User: This nanobody covers a helical surface of FliS, a bacterial flagellar export chaperone.

Target: MSNPYASSAGNAYRETEILSATPGRLVVLTFDGLLAALARARVGITMGNDDVRIAGFDKARLMLGELLAALDVERGGDIARQLSGLYVFLLSELVTLGVRPDVATLDRITGIVRELRDAFHQIADTPRREVA

Starting binder: QVQLQESGGGLVQAGGSLRLSCAASGTIFAPFKMGWYRQAPGKERELVAGISLLGGTKYADSVKSRFTISRDNAKNTVYLQMNSLKPEDTAVYYCAARLLVERSKLYWGQGTQVTVSS

Backbone model:
């Protein structure tokens, strides 16, 4: 997708986010925020800093909740139902990690989230799935 | 745990077409990635085509434009439409699947023979 830069005049918004923000790209940005929050929680665990760990997990749960709320289960069919179940599973895992922190489990969850993020990124950059 | 049932292989003349199918069962979550690998005698198994739950696709260079992978998520079934078949496509084709929650495991079908005669 081309960069639709047309003018620098008078646009008070972040031009790139506004001009390039499709629903798929907003989902990818939300996943990136989730990954950053998980990385923050990981630092909290490895440094023994409860405040950083808790803040990271709280933000992670918020970002995942936004992903869940953005799903259109009525129109999205089987894909939306599958994603809803995966997000609920991930939320349950984050609750468990908040009670009993474990870097190995956190790294496994981070890998799952990254793979989801990458799959959304792939389809966000492919116009309308015209390859199929 | 995941079971993959393949169908659609067989013998076909060069230039012909075949459609392979692979249904996945035995899992709560649909496999996140499904695809096809192939192995010709004396060669290593190679990726032919893959498709994610979200529809993103990937193809080996040797089959681009001739093969099309698609997926019916309601049936947990992946299809490989193989057109303009060449003798070089002769191989055992294996369905493969990977669950997102078990990222280190790749599940395999039993394989189905595709033979392209000249």
């Amino acid at each position: 997708m081309s960069n639709p830069y047309a003018s620098s005049a008078g646009n008070a918004y972040r031009e790139t986010e506004i001009l390039s923000a499709t629903p798929g790209r907003l989902v990818v940005l939300t996943f990136d925020g989730l990954l950053a929050a998980l990385a923050r929680a990981r630092v909290g665990i490895t440094m023994g800093n409860d405040d950083v760990r808790i803040a990271g997990f709280d933000k992670a749960r918020l970002m995942l909740g936004e992903l869940l709320a953005a799903l259109d289960v009525e129109r999205g069919g089987d894909i939306a139902r599958q994603l809803s179940g995966l997000y609920v599973f991930l939320l349950s895992e984050l609750v468990t990690l908040g009670v009993r922190p474990d870097v190995a489990t956190l790294d496994r969850i981070t890998g799952i989230v990254r793979e989801l993020r990458d799959a959304f990124h792939q389809i966000a950059d492919t116009p309308r799935r015209e390859v199929a | 745990q995941v079971q993959l049932q393949e169908s659609g292989g067989g013998l076909v003349q060069a230039g012909g077409s075949l459609r392979l199918s692979c249904a996945a069962s035995g899992t709560i979550f649909a496999p996140f990635k499904m695809g096809w690998y192939r192995q010709a005698p004396g060669k290593e198994r190679e990726l032919v085509a893959g498709i994610s739950l979200l529809g993103g696709t990937k193809y080996a260079d040797s089959v681009k434009s001739r093969f099309t992978i698609s997926r019916d998520n309601a049936k947990n079934t992946v299809y490989l439409q193989m057109n303009s078949l060449k003798p070089e496509d002769t191989a055992v084709y294996y369905c493969a699947a990977r669950l997102l929650v078990e990222r280190s495991k790749l599940y395999w079908g039993q394989g189905t023979q595709v033979t392209v005669s000249s």

What lies on that surface?

Reply: Hydrophobic FliS residues such as Leu86, Phe89, Leu116 and Ile123 lie alongside polar Gln82 and acidic Glu115, and all three CDR loops reach the site. Numbering runs sequentially along each chain, without an antibody scheme. Every structure and binding effect here is inferred by computation, not observed. Edits are to the binder, and each variant is compared with the reference, the best design so far.

User: Would T57S, L100A and R103T together be a gain or a loss?

Reply: A predicted loss. In CDR3, Leu100 nestles among the target's Leu86, Ile112, Glu115 and Leu116, whereas alanine reaches only Leu86. Thr103 lacks arginine's salt bridge to Glu115, while Ser57 keeps the backbone hydrogen bond to Gln122. The CDR3 edits are the likelier causes.

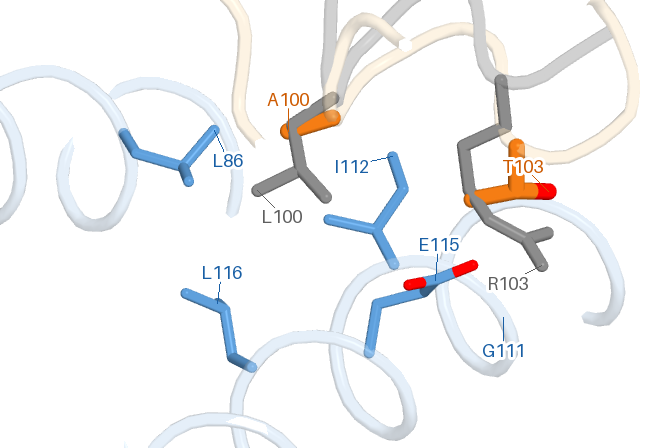
L100A and R103T near Leu86, Gly111, Ile112, Glu115 and Leu116, with old side chains gray, new ones orange and target residues blue. Throughout, dashed lines are the polar contacts of just the one model drawn; the text goes by what most predictions agree on, which may be fewer bonds.

User: Should I28R, I51V and S52E be avoided?

Reply: No, they boost predicted binding and enter the reference. Arg28 and Glu52 only graze FliS, and Val51 makes no lasting contact. The binder repositions, giving up Thr57's hydrogen bond but bringing its Phe29 against the target's Phe89. That aromatic contact may explain the gain, though no single edit can be credited.

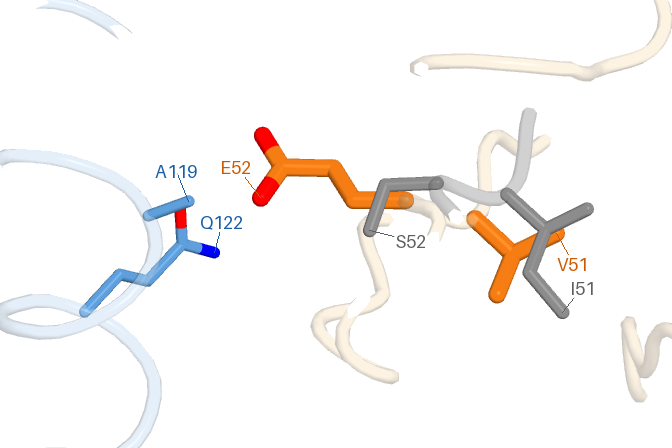
S52E and I51V, with FliS Ala119 and Gln122.

User: My colleague thinks R103G binds more poorly than the reference. Is that true?

Reply: No, predicted binding is comparable, and the reference stays. Glycine loses arginine's contacts with the target's Gly111, Ile112 and Glu115, and the binder's Lys33 loses its salt bridge too. These contacts seem dispensable here, which points toward L100A in the earlier loss.

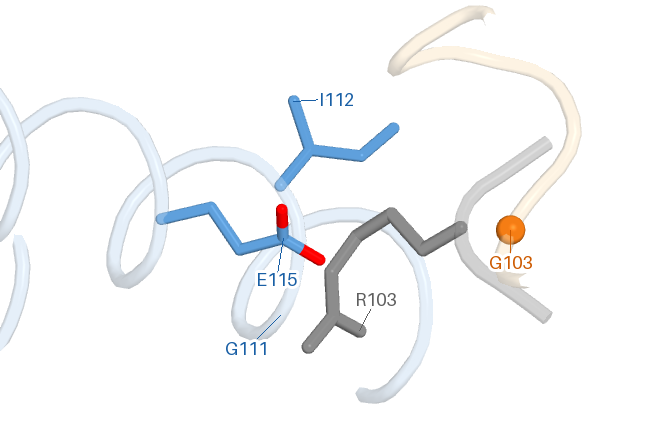
R103G beside FliS Gly111, Ile112 and Glu115.

User: Tell me whether L53K, L54V and L100Y gain or lose affinity.

Reply: They lose a great deal of predicted affinity, and no reliable binding arrangement emerges. All three leucines touch FliS in the reference, with CDR2's Leu54 against Leu83, Ala119, Phe120 and Ile123. Added charge, shorter reach or extra bulk could each spoil the fit.

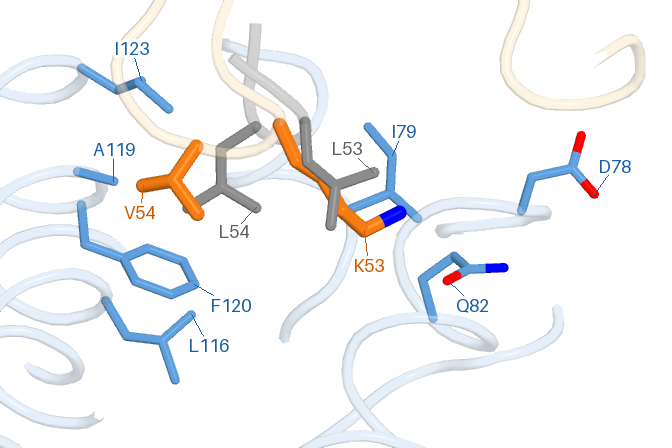
L54V and L53K overlaid on the reference pose, near FliS Gln82, Phe120 and Ile123.

User: What consequence do F32R, K33H and T57H have?

Reply: Predicted binding becomes much weaker. In CDR1, Arg32 forms a salt bridge with the target's Glu115 but loses phenylalanine's contact with Leu116. Neither histidine engages FliS, and as the binder moves, its Lys33 and Arg98 salt bridges are both gone. The new charge pair apparently cannot compensate.

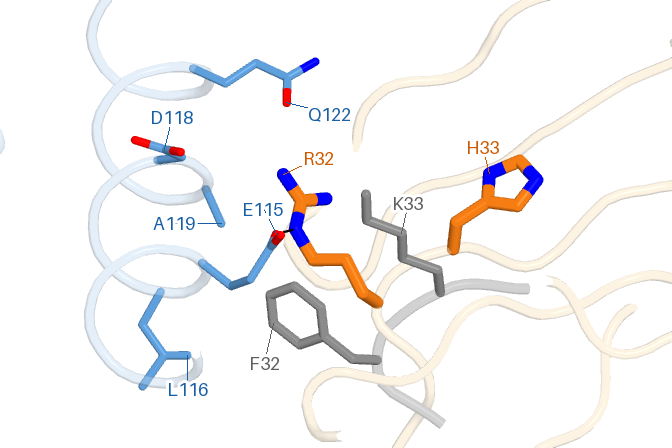
F32R and K33H, with FliS Glu115, Leu116 and Ala119.

User: Does F32W make the binder stickier?

Reply: Yes, it is predicted to be stickier and becomes the reference. Tryptophan keeps phenylalanine's packing against the target's Glu115, Leu116 and Ala119 and adds a hydrogen bond to Glu115. Its broad ring with an NH donor seems well suited to a hydrophobic patch bordered by an acid.

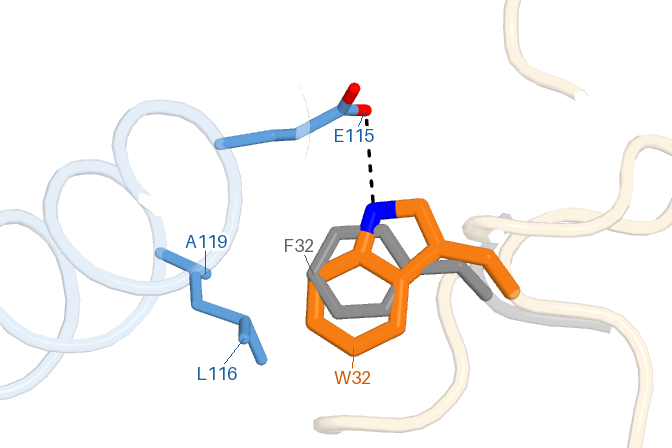
F32W against FliS Glu115, Leu116 and Ala119.

User: Would R28K, L54H and R103W be a gain or a loss?

Reply: A large predicted loss, leaving the binder's placement uncertain. In the reference, Arg28 only brushes the target's Phe89, and Arg103 has already seemed dispensable. Leu54, lying against Ala9, Ala119, Phe120 and Ile123, is the main suspect, though this variant cannot separate the edits.

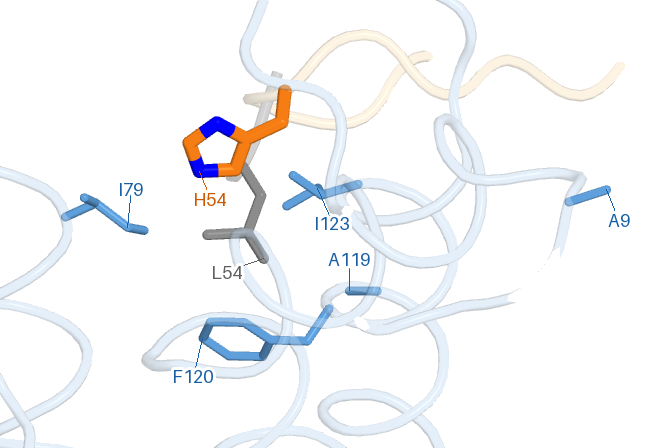
L54H near FliS Ala9, Ala119, Phe120 and Ile123.

User: Should L54H on its own be avoided?

Reply: Yes, predicted binding drops sharply, again without a dependable pose. This edit alone is therefore enough to do the damage. Histidine's flat, polar ring probably fits poorly among the nonpolar target side chains that surround leucine.

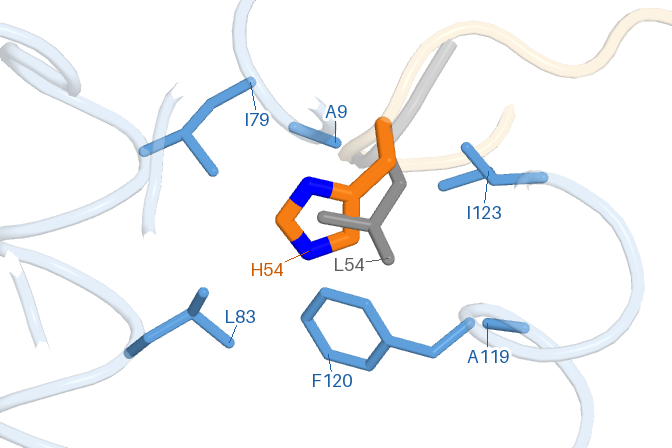
L54H overlaid on the reference pose, near FliS Leu83, Phe120 and Ile123.

User: Is my colleague right that A30S, W32N and E52D bind more poorly?

Reply: Yes, far more poorly in the prediction, which settles on no clear arrangement. The binder's Glu52 has no stable contact to lose, and serine is close to Ala30 in size. Replacing Trp32 with small, polar asparagine plausibly costs most, by uncovering the target's Leu116 and Ala119.

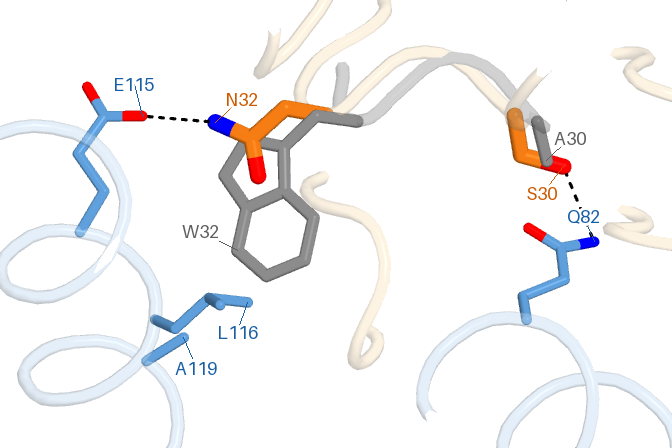
W32N and A30S, with FliS Gln82, Glu115, Leu116 and Ala119.

User: Does the variant with A30G, W32N and L106E gain or lose affinity?

Reply: It loses much of its predicted affinity. Asn32 still hydrogen-bonds to the target's Glu115 but lacks the ring's packing, suggesting that the bond alone is insufficient. Gly30 loses the backbone bond to Gln82, which the binder's framework residues Asn73 and Asn76 engage after a shift. Position 106 stays out of contact.

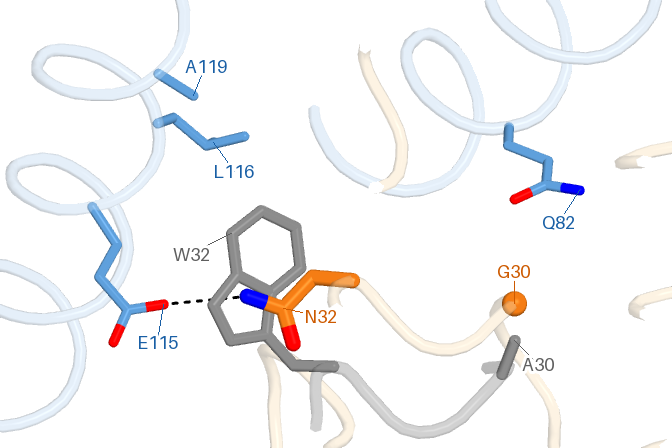
W32N and A30G, with FliS Gln82, Glu115, Leu116 and Ala119.

User: What do A30D, T57N and V101I do to binding?

Reply: Predicted binding is about unchanged, so the reference stays. Asp30 adds a hydrogen bond to the target's Gln82 but approaches the like-charged Asp78, and these effects may cancel. Ile101 meets Phe89 as valine does, and Asn57 makes no steady contact.

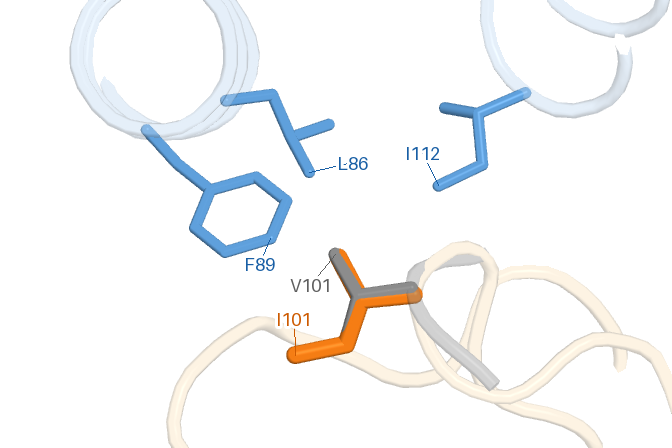
V101I near FliS Leu86, Phe89 and Ile112.

User: Does L53V make the binder stickier?

Reply: No, it is predicted to be far less sticky. Leu53 only skims the target's Ile79 and Gln82, and valine skims just Ile79. The binder moves, and its Ala30 no longer rests against Gln82. Such small contact changes do not explain so large a drop; perhaps valine's branching near the backbone disturbs CDR2.

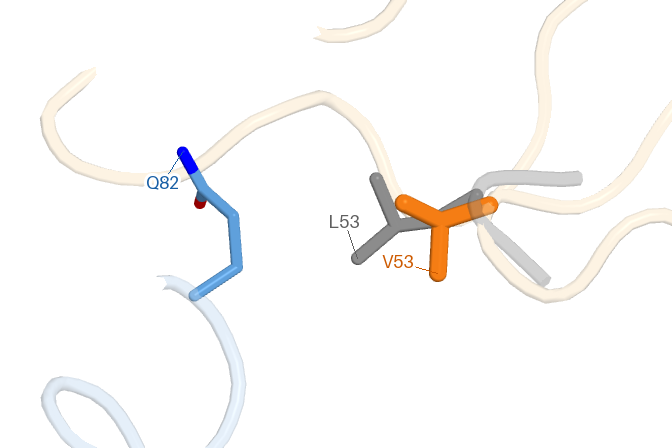
L53V beside FliS Gln82.

User: Are L53W, G56L and R98N a gain or a loss?

Reply: A large predicted loss, despite new contacts. Trp53 meets the target's Gln82 and Leu83, and Leu56 reaches Gln122 and Ile123. However, Asn98 loses arginine's salt bridge to Glu115, and the repositioned binder gives up some packing at Ala30 and Arg103. Either the lost charge or bulk at position 53 could be responsible.

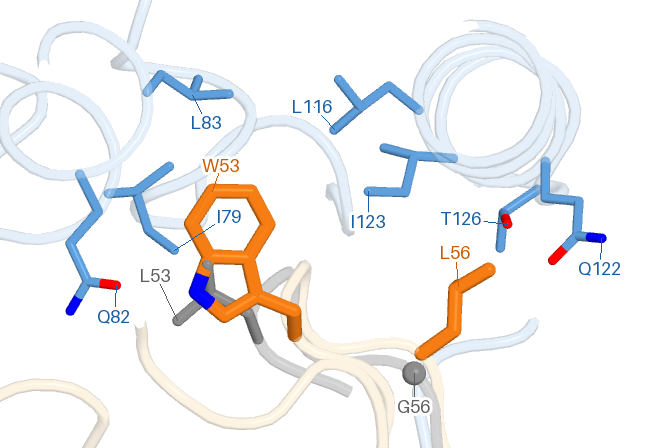
L53W and G56L, with FliS Gln82, Leu83, Gln122 and Ile123.

User: Should A30Y, G56I and V101I be avoided?

Reply: No, they strengthen predicted binding and join the reference. With the binder somewhat repositioned, Tyr30 keeps alanine's backbone bond and packing with the target's Gln82, and Ile101 still meets Phe89. Ile56 covers Gln122 and Ile123, where glycine makes no contact. That added surface is a plausible cause, but it is not tested alone.

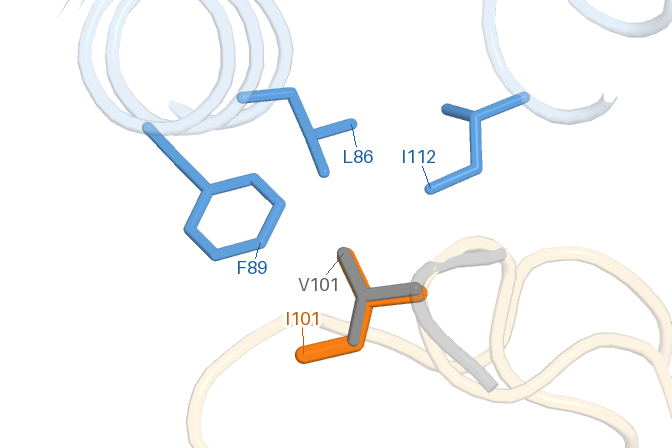
V101I with FliS Leu86, Phe89 and Ile112.

User: My colleague expects F29I, Y30E and W32L to bind more poorly. Do they?

Reply: Yes, much more poorly by prediction, with no trustworthy pose. CDR1 loses the aromatic rings that meet the target's Gly85, Leu86, Phe89, Gln82 and Leu116. Leu32 cannot donate tryptophan's hydrogen bond, and Glu30 might be repelled by the target's Asp78.

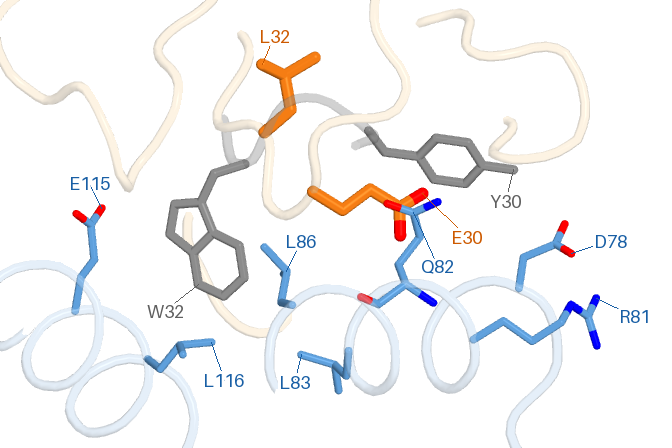
W32L and Y30E overlaid on the reference pose, near FliS Asp78, Gln82, Glu115 and Leu116.

User: Tell me whether Y30F, L100Y and I101F gain or lose affinity.

Reply: Predicted affinity falls steeply, and the binding arrangement is unresolved. Phe30 lacks only a hydroxyl, but rings at 100 and 101 may crowd the target's Leu86, Phe89 and Ile112. Both variants containing L100Y fare badly, although neither isolates it.

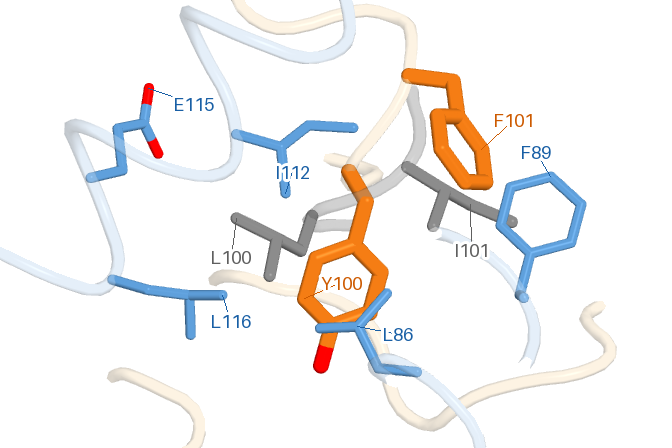
L100Y and I101F, with FliS Leu86, Phe89, Ile112 and Leu116.

User: What consequence does L100R have?

Reply: Predicted binding becomes much weaker. Arginine keeps none of leucine's contacts and forms no salt bridge with the target's Glu115. The binder slides, pulling its Phe29 off Gly85 and Leu86. This largely hydrophobic spot appears to need a nonpolar side chain, despite the neighboring acid.

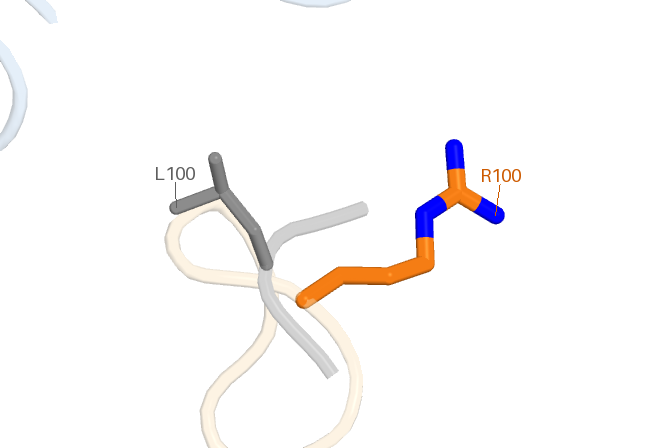
L100R, with the reference binder overlaid on the new pose and no target residue close enough to draw.

User: Which design is best overall, and what does FliS want from a binder?

Reply: The best carries I28R, A30Y, F32W, I51V, S52E, G56I and V101I. Its predicted binding is far better than the starting binder's, with a confidently modelled interface.

Final binder: QVQLQESGGGLVQAGGSLRLSCAASGTRFYPWKMGWYRQAPGKERELVAGVELLGITKYADSVKSRFTISRDNAKNTVYLQMNSLKPEDTAVYYCAARLLIERSKLYWGQGTQVTVSS

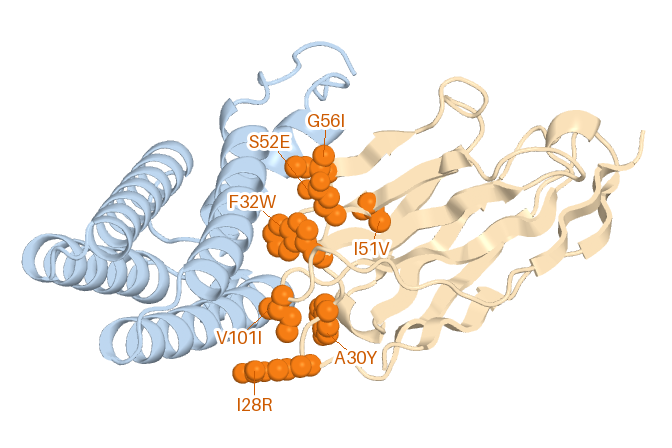
The final complex, with FliS pale blue, the binder pale orange and side chains changed from the start as orange spheres.

The predictions favor well-fitted hydrophobic side chains on the binder: Leu100 against the target's Leu86, Ile112 and Leu116, Leu54 against Phe120 and Ile123, and Trp32 covering Leu116 while hydrogen-bonding to Glu115. Leu53 is worth keeping despite its light contact.

With less direct support, they favor the binder's Phe29 and an aliphatic residue at 101 against the target's Phe89, Ile56 over Ile123, and a backbone bond from position 30 to Gln82. The binder's Lys33, Arg98 and Arg103 pair with Glu115, though Arg103 appears optional.

They disfavor histidine at 54, arginine at 100 and valine at 53, and probably also losing the ring at 32 or changing the size of Leu100.